# Nanobody variants against a Vibrio HMA domain-containing protein

Target, an HMA domain-containing protein from Vibrio: MNLCSCTIVLKNNHTMTFDNVEQTLGIIDEHGVNNIDNITIATSDGKNTLSYNNLSIEESIESLMSL

Starting nanobody, numbered sequentially along the chain: QVQLQESGGGLVQPGGSLRLSCAASGFTVSDTFTYWVRQAPEKGLEWVSTIGSKEGPTYYKDSVKGRFTVSRDNAKNTLYLQMNSLKPEDAAQYYCAKLGFYYDSSGNPLGDKRYRGQGTQVTVSS

All structures and binding outcomes described here were predicted by computation, and none was measured in an assay.

## CDR2 and CDR3 along the target helices

In step 1, G52F in CDR2 was predicted to favor complex formation strongly relative to the starting design. The glycine had only grazed target D29, whereas the phenylalanine lay against target I28, D29, V33 and I61, and the binder settled into a different pose. The ring probably covered a largely nonpolar patch that glycine had left open. This variant became the reference, the best design so far and the basis for further changes.

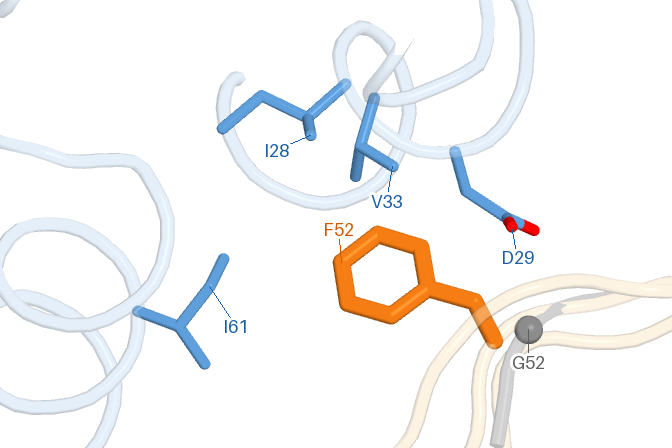
G52F beside target I28, D29, V33 and I61, with the old side chain gray, the new one orange and target residues blue. In every panel, a dashed line is a polar contact in that particular model; the text goes by what most predictions agree on, which may be fewer bonds.

Step 2 combined P109L and D112G in CDR3 and was expected to strengthen the complex. Like proline, the leucine contacted target Q23, but it added a backbone hydrogen bond there and reached target G26 and E30. D112G removed a negative charge near target E22. Either better packing or reduced repulsion could have contributed, and both changes were carried into the new reference.

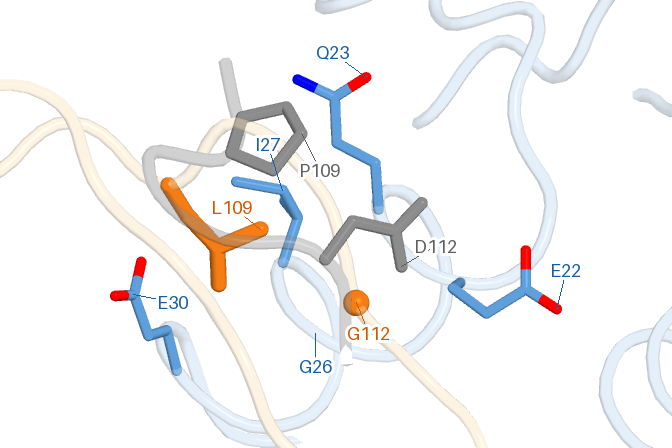
P109L and D112G with target E22, Q23, G26, I27 and E30.

After F52G in CDR2 and R114K in CDR3 in step 3, the binder was predicted to bind more loosely. Returning to glycine gave up that position's contacts with target I28, V33 and I61, while lysine preserved the arginine's salt bridge to target E22. Given step 1, loss of the ring was the likelier cause. The reference was retained.

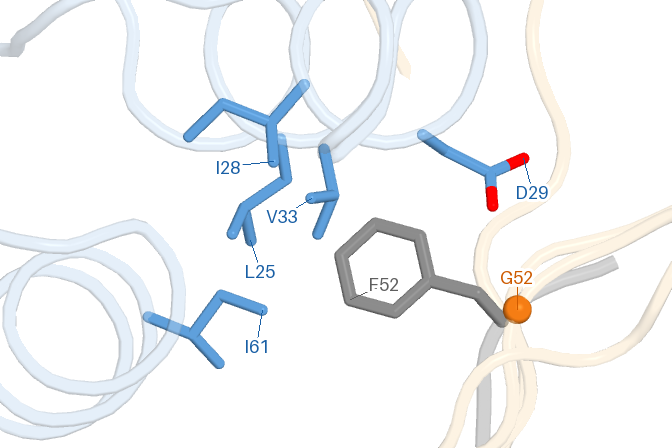
F52G with target L25, I28, D29, V33 and I61.

Once G111D was introduced into CDR3 in step 4, the nanobody became a weaker binder in the model, and the change was dropped. Glycine had lightly brushed target N20 and Q23. Aspartate brought a negative charge close to target E22, and binder L109 lost its hydrogen bond to target Q23. Repulsion, a disturbed loop or both may have been responsible.

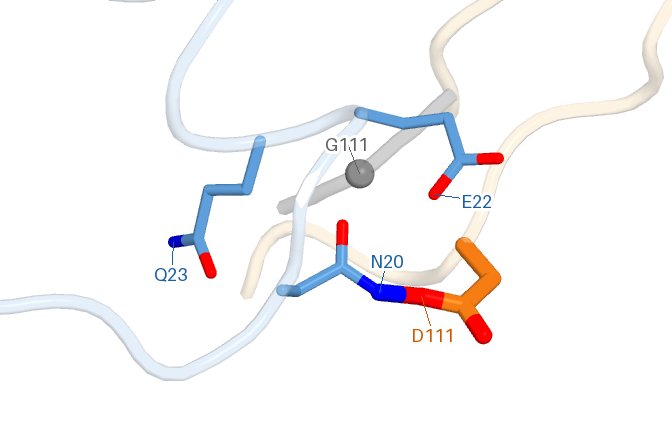
G111D with target N20, E22 and Q23.

Relative to the reference, the CDR3 changes Y103K and R114K in step 5 were computed to disfavor complex formation. Binder K103 replaced the tyrosine's marginal contact with target E30 by a salt bridge, and binder K114 maintained the bridge to target E22. These contacts did not explain the decline, and neither change was kept.

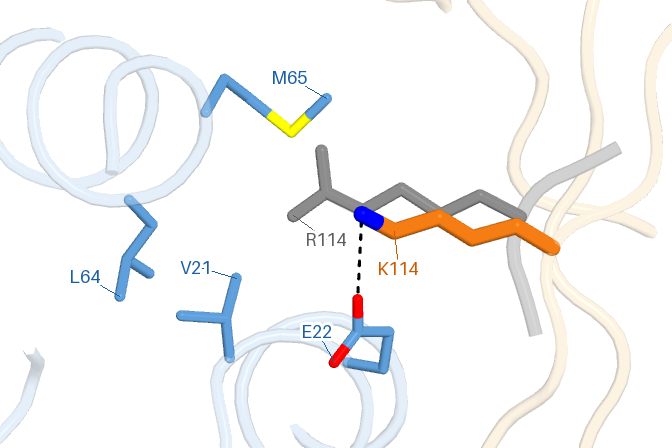
R114K with target V21, E22, L64 and M65.

Step 6 paired Y59D in CDR2 with L109K in CDR3 and was expected to weaken the complex greatly. The tyrosine had spanned target V33, I57, E58 and I61, but aspartate met only the similarly charged E58. Binder K109 kept the backbone hydrogen bond to target Q23 and formed a salt bridge with target E30, which apparently could not offset the losses. The pair was discarded.

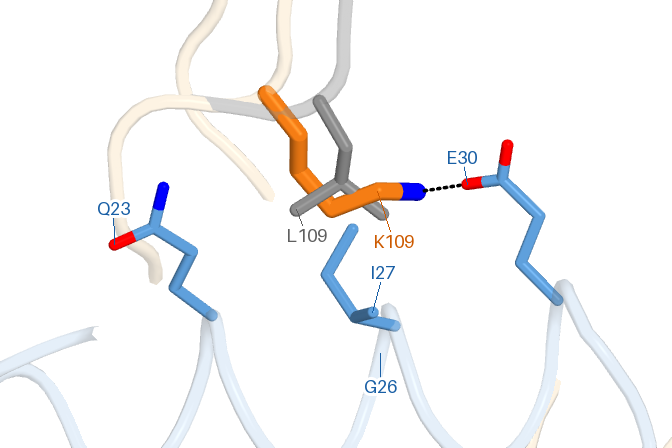
L109K with target Q23, G26, I27 and E30.

## CDR1 and CDR2 around target D29 and V33

After F52M in CDR2 in step 7, the binder was predicted to bind about as before, so the reference stood. Methionine retained the ring's contacts with target I28 and D29 but not those with V33 and I61, while binder F33 picked up target D29 and I61. A flexible nonpolar side chain, helped by a neighboring ring, seemed an adequate substitute.

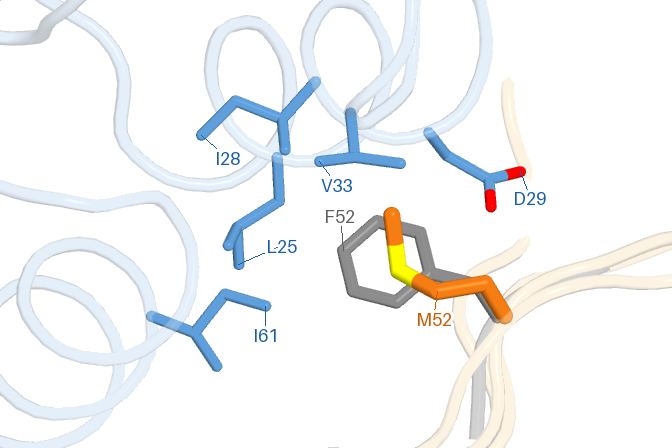
F52M with target L25, I28, D29, V33 and I61.

With T32S in CDR1 in step 8, the nanobody became a tighter binder in the prediction. Threonine had made glancing contact with target D29, whereas serine had no persistent partner, and adjacent binder F33 now rested against D29. Removing the methyl group may have helped indirectly by letting that ring settle. This variant became the reference.

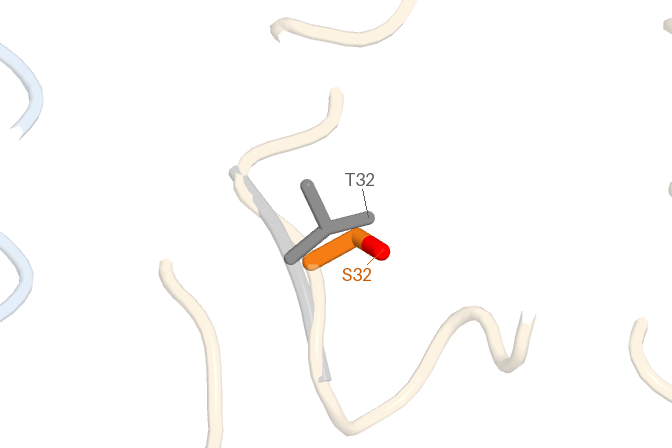
T32S, with no target residue near enough to be drawn.

In step 9, P57M in CDR2 was computed to leave complex formation essentially unaffected. Proline had lain against target V33, while methionine only skimmed target N34. New contacts from binder K54 to target G32 and from binder E55 to target N34, the latter a hydrogen bond, may have compensated. Proline was retained.

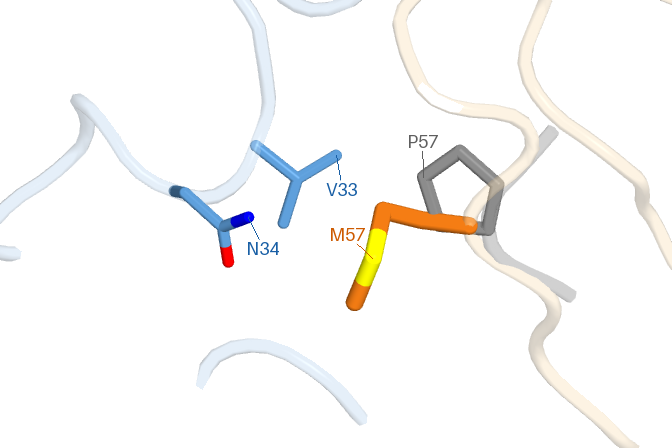
P57M with target V33 and N34.

Step 10, F33M in CDR1 together with R114K in CDR3, was expected to weaken the complex. Methionine still reached target L25 and M65 but lost the ring's contact with D29, and lysine again preserved the salt bridge to target E22. Binder D62 also approached the acidic target residues E58 and E62. The cost could not be assigned to either change alone, and both were dropped.

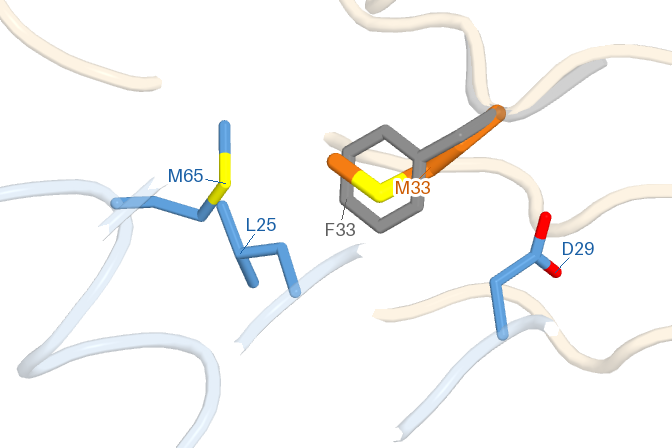
F33M with target L25, D29 and M65.

After Y59D alone in step 11, predicted binding was looser than for the reference. As in step 6, this CDR2 position lost target V33, I57 and I61 and placed a carboxylate beside target E58. The isolated change suggested that this partly nonpolar, partly acidic surface suited a broad uncharged ring better than a short acid. Tyrosine stayed.

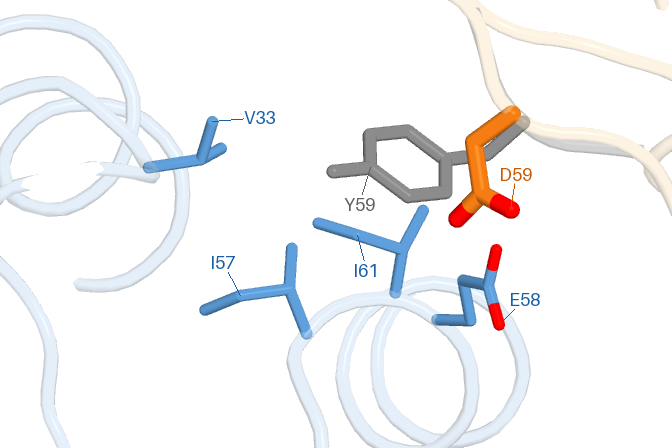
Y59D with target V33, I57, E58 and I61.

## The surface around target E22, L25 and M65

Once L99N and F101P were introduced into CDR3 in step 12, the modelled nanobody became a much weaker binder. Asparagine kept the leucine's contact with target E22 but lost L25, and proline gave up the phenylalanine's contact with target G26. Reduced nonpolar coverage or a backbone constrained by proline could have contributed. Neither change was adopted.

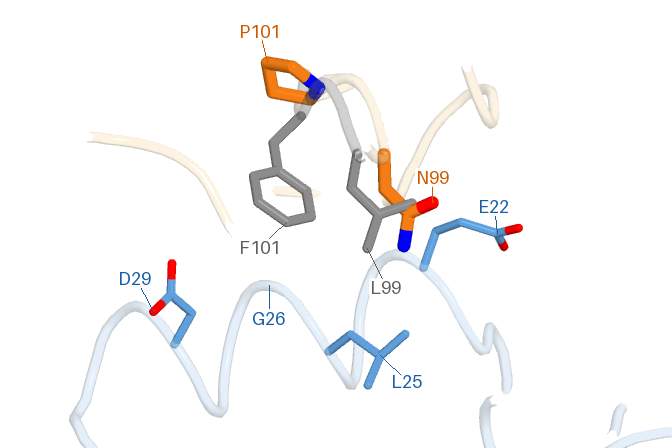
L99N and F101P with target E22, L25, G26 and D29.

Relative to the reference, Y35R in CDR1 in step 13 was predicted to disfavor complex formation strongly. Tyrosine had rested on target M65, whereas arginine formed a salt bridge with target E22. The binder repositioned, separating its F33 from target M65 and its framework W47 from target I61 and E62. The new charge pair apparently came at the expense of more valuable packing, and the change was rejected.

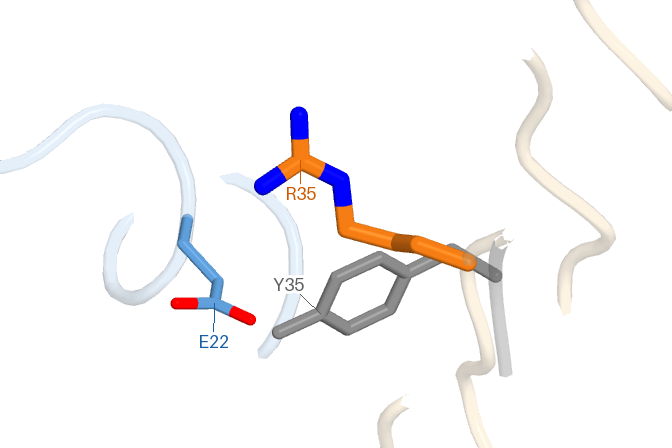
Y35R with target E22, the old binder laid onto the new pose.

In step 14, L99Y in CDR3 was expected to weaken the complex substantially. Tyrosine stayed against target E22 and hydrogen-bonded to Q23, but lacked the leucine's contact with target L25. In the altered pose, binder F33 and Y35 both left target M65. Together with step 12, this suggested a need for a moderately sized nonpolar side chain at target L25. Leucine was kept.

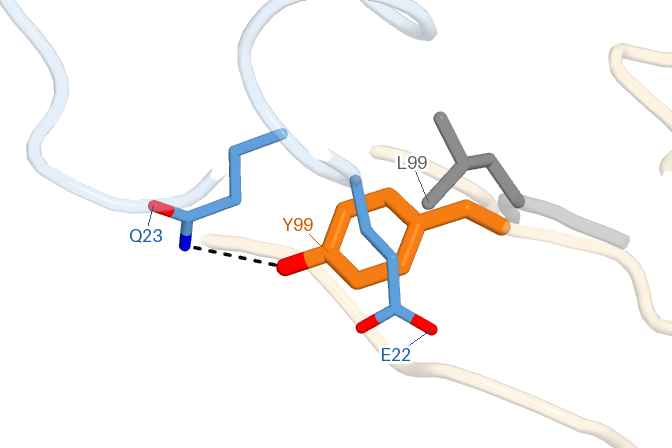
L99Y with target E22 and Q23, the old binder laid onto the new pose.

## CDR2 over target I28, V33 and I61

After F52Q and Y59F in step 15, the binder was predicted to bind more loosely. Binder F59 preserved the tyrosine's contacts. Glutamine hydrogen-bonded to the backbone of target I28 but lost V33 and I61, and binder F33 lost target L25 and M65. A polar group on the nonpolar patch was the more plausible cause, although neither change was tested alone. The reference was unchanged.

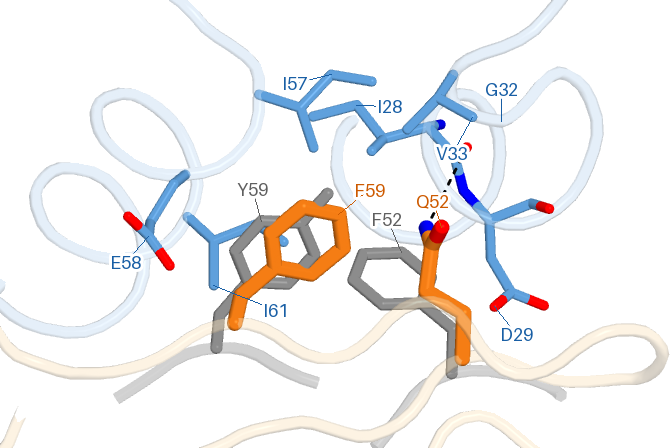
F52Q and Y59F with target I28, D29, G32, V33, I57, E58 and I61.

## CDR3 beside target E22 and Q23

With G112D and R114K in step 16, the nanobody became a far weaker binder in the model. Glycine had only brushed target E22 and Q23, but aspartate pressed a like charge against E22, while lysine kept the salt bridge to that residue. Binder W47 and Y59 also lost nonpolar contacts. Repulsion was consistent with step 2, though position 112 was never varied alone. Both changes were discarded.

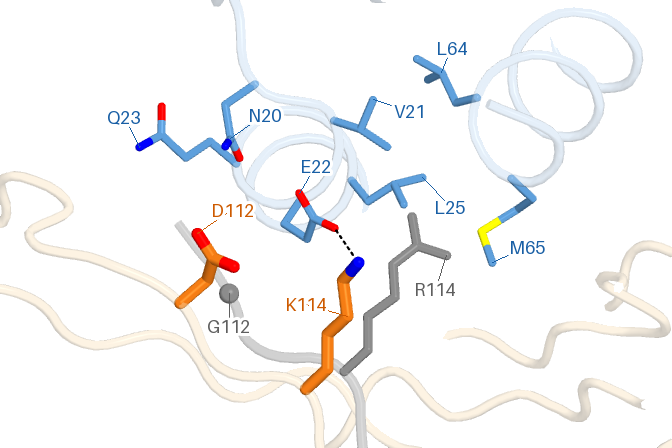
G112D and R114K with target residues including N20, V21, E22, Q23 and L25.

In step 17, G111M was computed to disfavor complex formation relative to the reference and was not kept. Glycine had sat at the edge of target N20, E22 and Q23, whereas methionine found no stable contact. Elsewhere, binder D62 moved near the like charges of target E58 and E62. The added side chain may have disturbed the loop without offering anything in return.

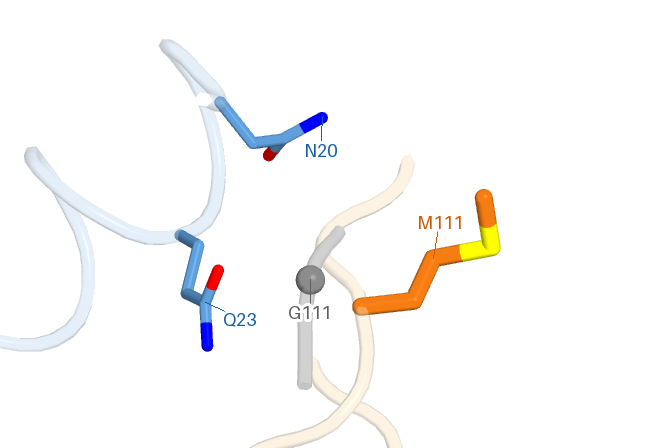
G111M with target N20 and Q23.

G111L, in step 18, was expected to weaken the complex greatly. Leucine likewise lost the glycine's light contacts, binder D62 again approached target E58 and E62, and binder Y59 left target V33. Since acidic and nonpolar replacements all fared worse, the loop probably depended on glycine's small size or backbone freedom. Glycine remained.

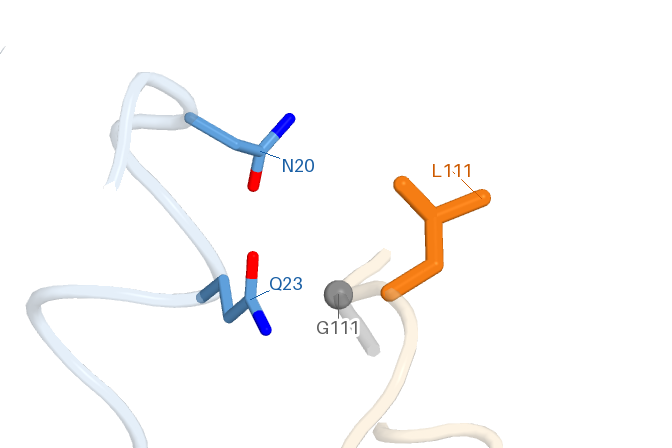
G111L with target N20 and Q23.

After L109I in step 19, predicted binding was about the same as for the reference. Isoleucine preserved the backbone hydrogen bond to target Q23 and the contacts with Q23 and G26, and extended to target I27 and E30. The site seemed to accept either branched side chain, with no evident benefit from the wider contact. Leucine was retained.

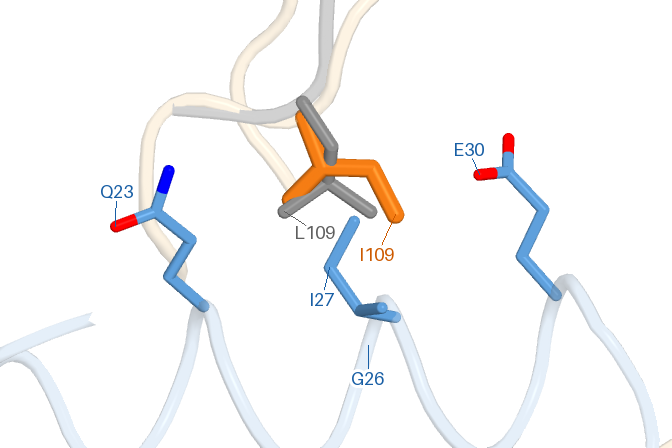
L109I with target Q23, G26, I27 and E30.

## The complete interface

The best design overall was the reference from step 8, carrying G52F, P109L, D112G and T32S. It was predicted to bind far better than the starting nanobody, and its interface was modelled with confidence.

Final sequence: QVQLQESGGGLVQPGGSLRLSCAASGFTVSDSFTYWVRQAPEKGLEWVSTIFSKEGPTYYKDSVKGRFTVSRDNAKNTLYLQMNSLKPEDAAQYYCAKLGFYYDSSGNLLGGKRYRGQGTQVTVSS

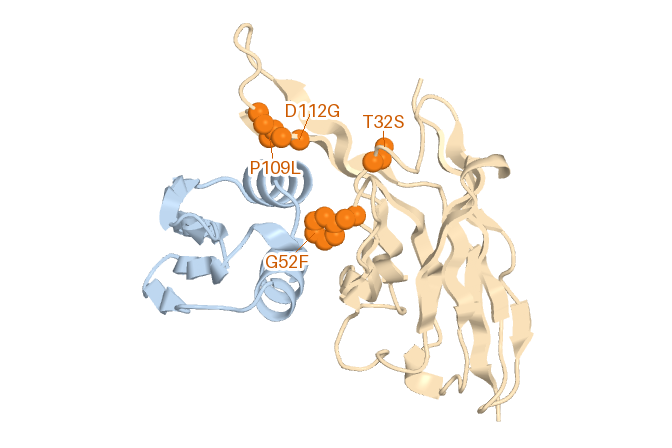
The whole final complex, with the target pale blue, the binder pale orange and side chains that differ from the start as orange spheres.

The predictions favored broad nonpolar coverage of the target's helices. Binder position 52 did best with a large hydrophobic side chain, phenylalanine or methionine, at target I28, and position 59 with an aromatic ring across target V33, I57, E58 and I61. Binder F33, Y35 and W47 surrounded target M65. In CDR3, the favored arrangement had leucine at 99 against target L25, phenylalanine at 101 over target G26, and leucine or isoleucine at 109 beside target Q23. Small residues were preferred at the margins: serine at 32, glycine at 111 and, less certainly, glycine at 112.

Polar contacts completed the modelled interface, with hydrogen bonds from binder S53 to target D29 and salt bridges from binder K65 and R114 to target E58 and E22, respectively. Every variant containing R114K fared worse, but that change was never isolated. The predictions disfavored acidic side chains near target E22 or E58, bulk at binder position 111, and new salt bridges or hydrogen bonds obtained at the cost of nonpolar packing.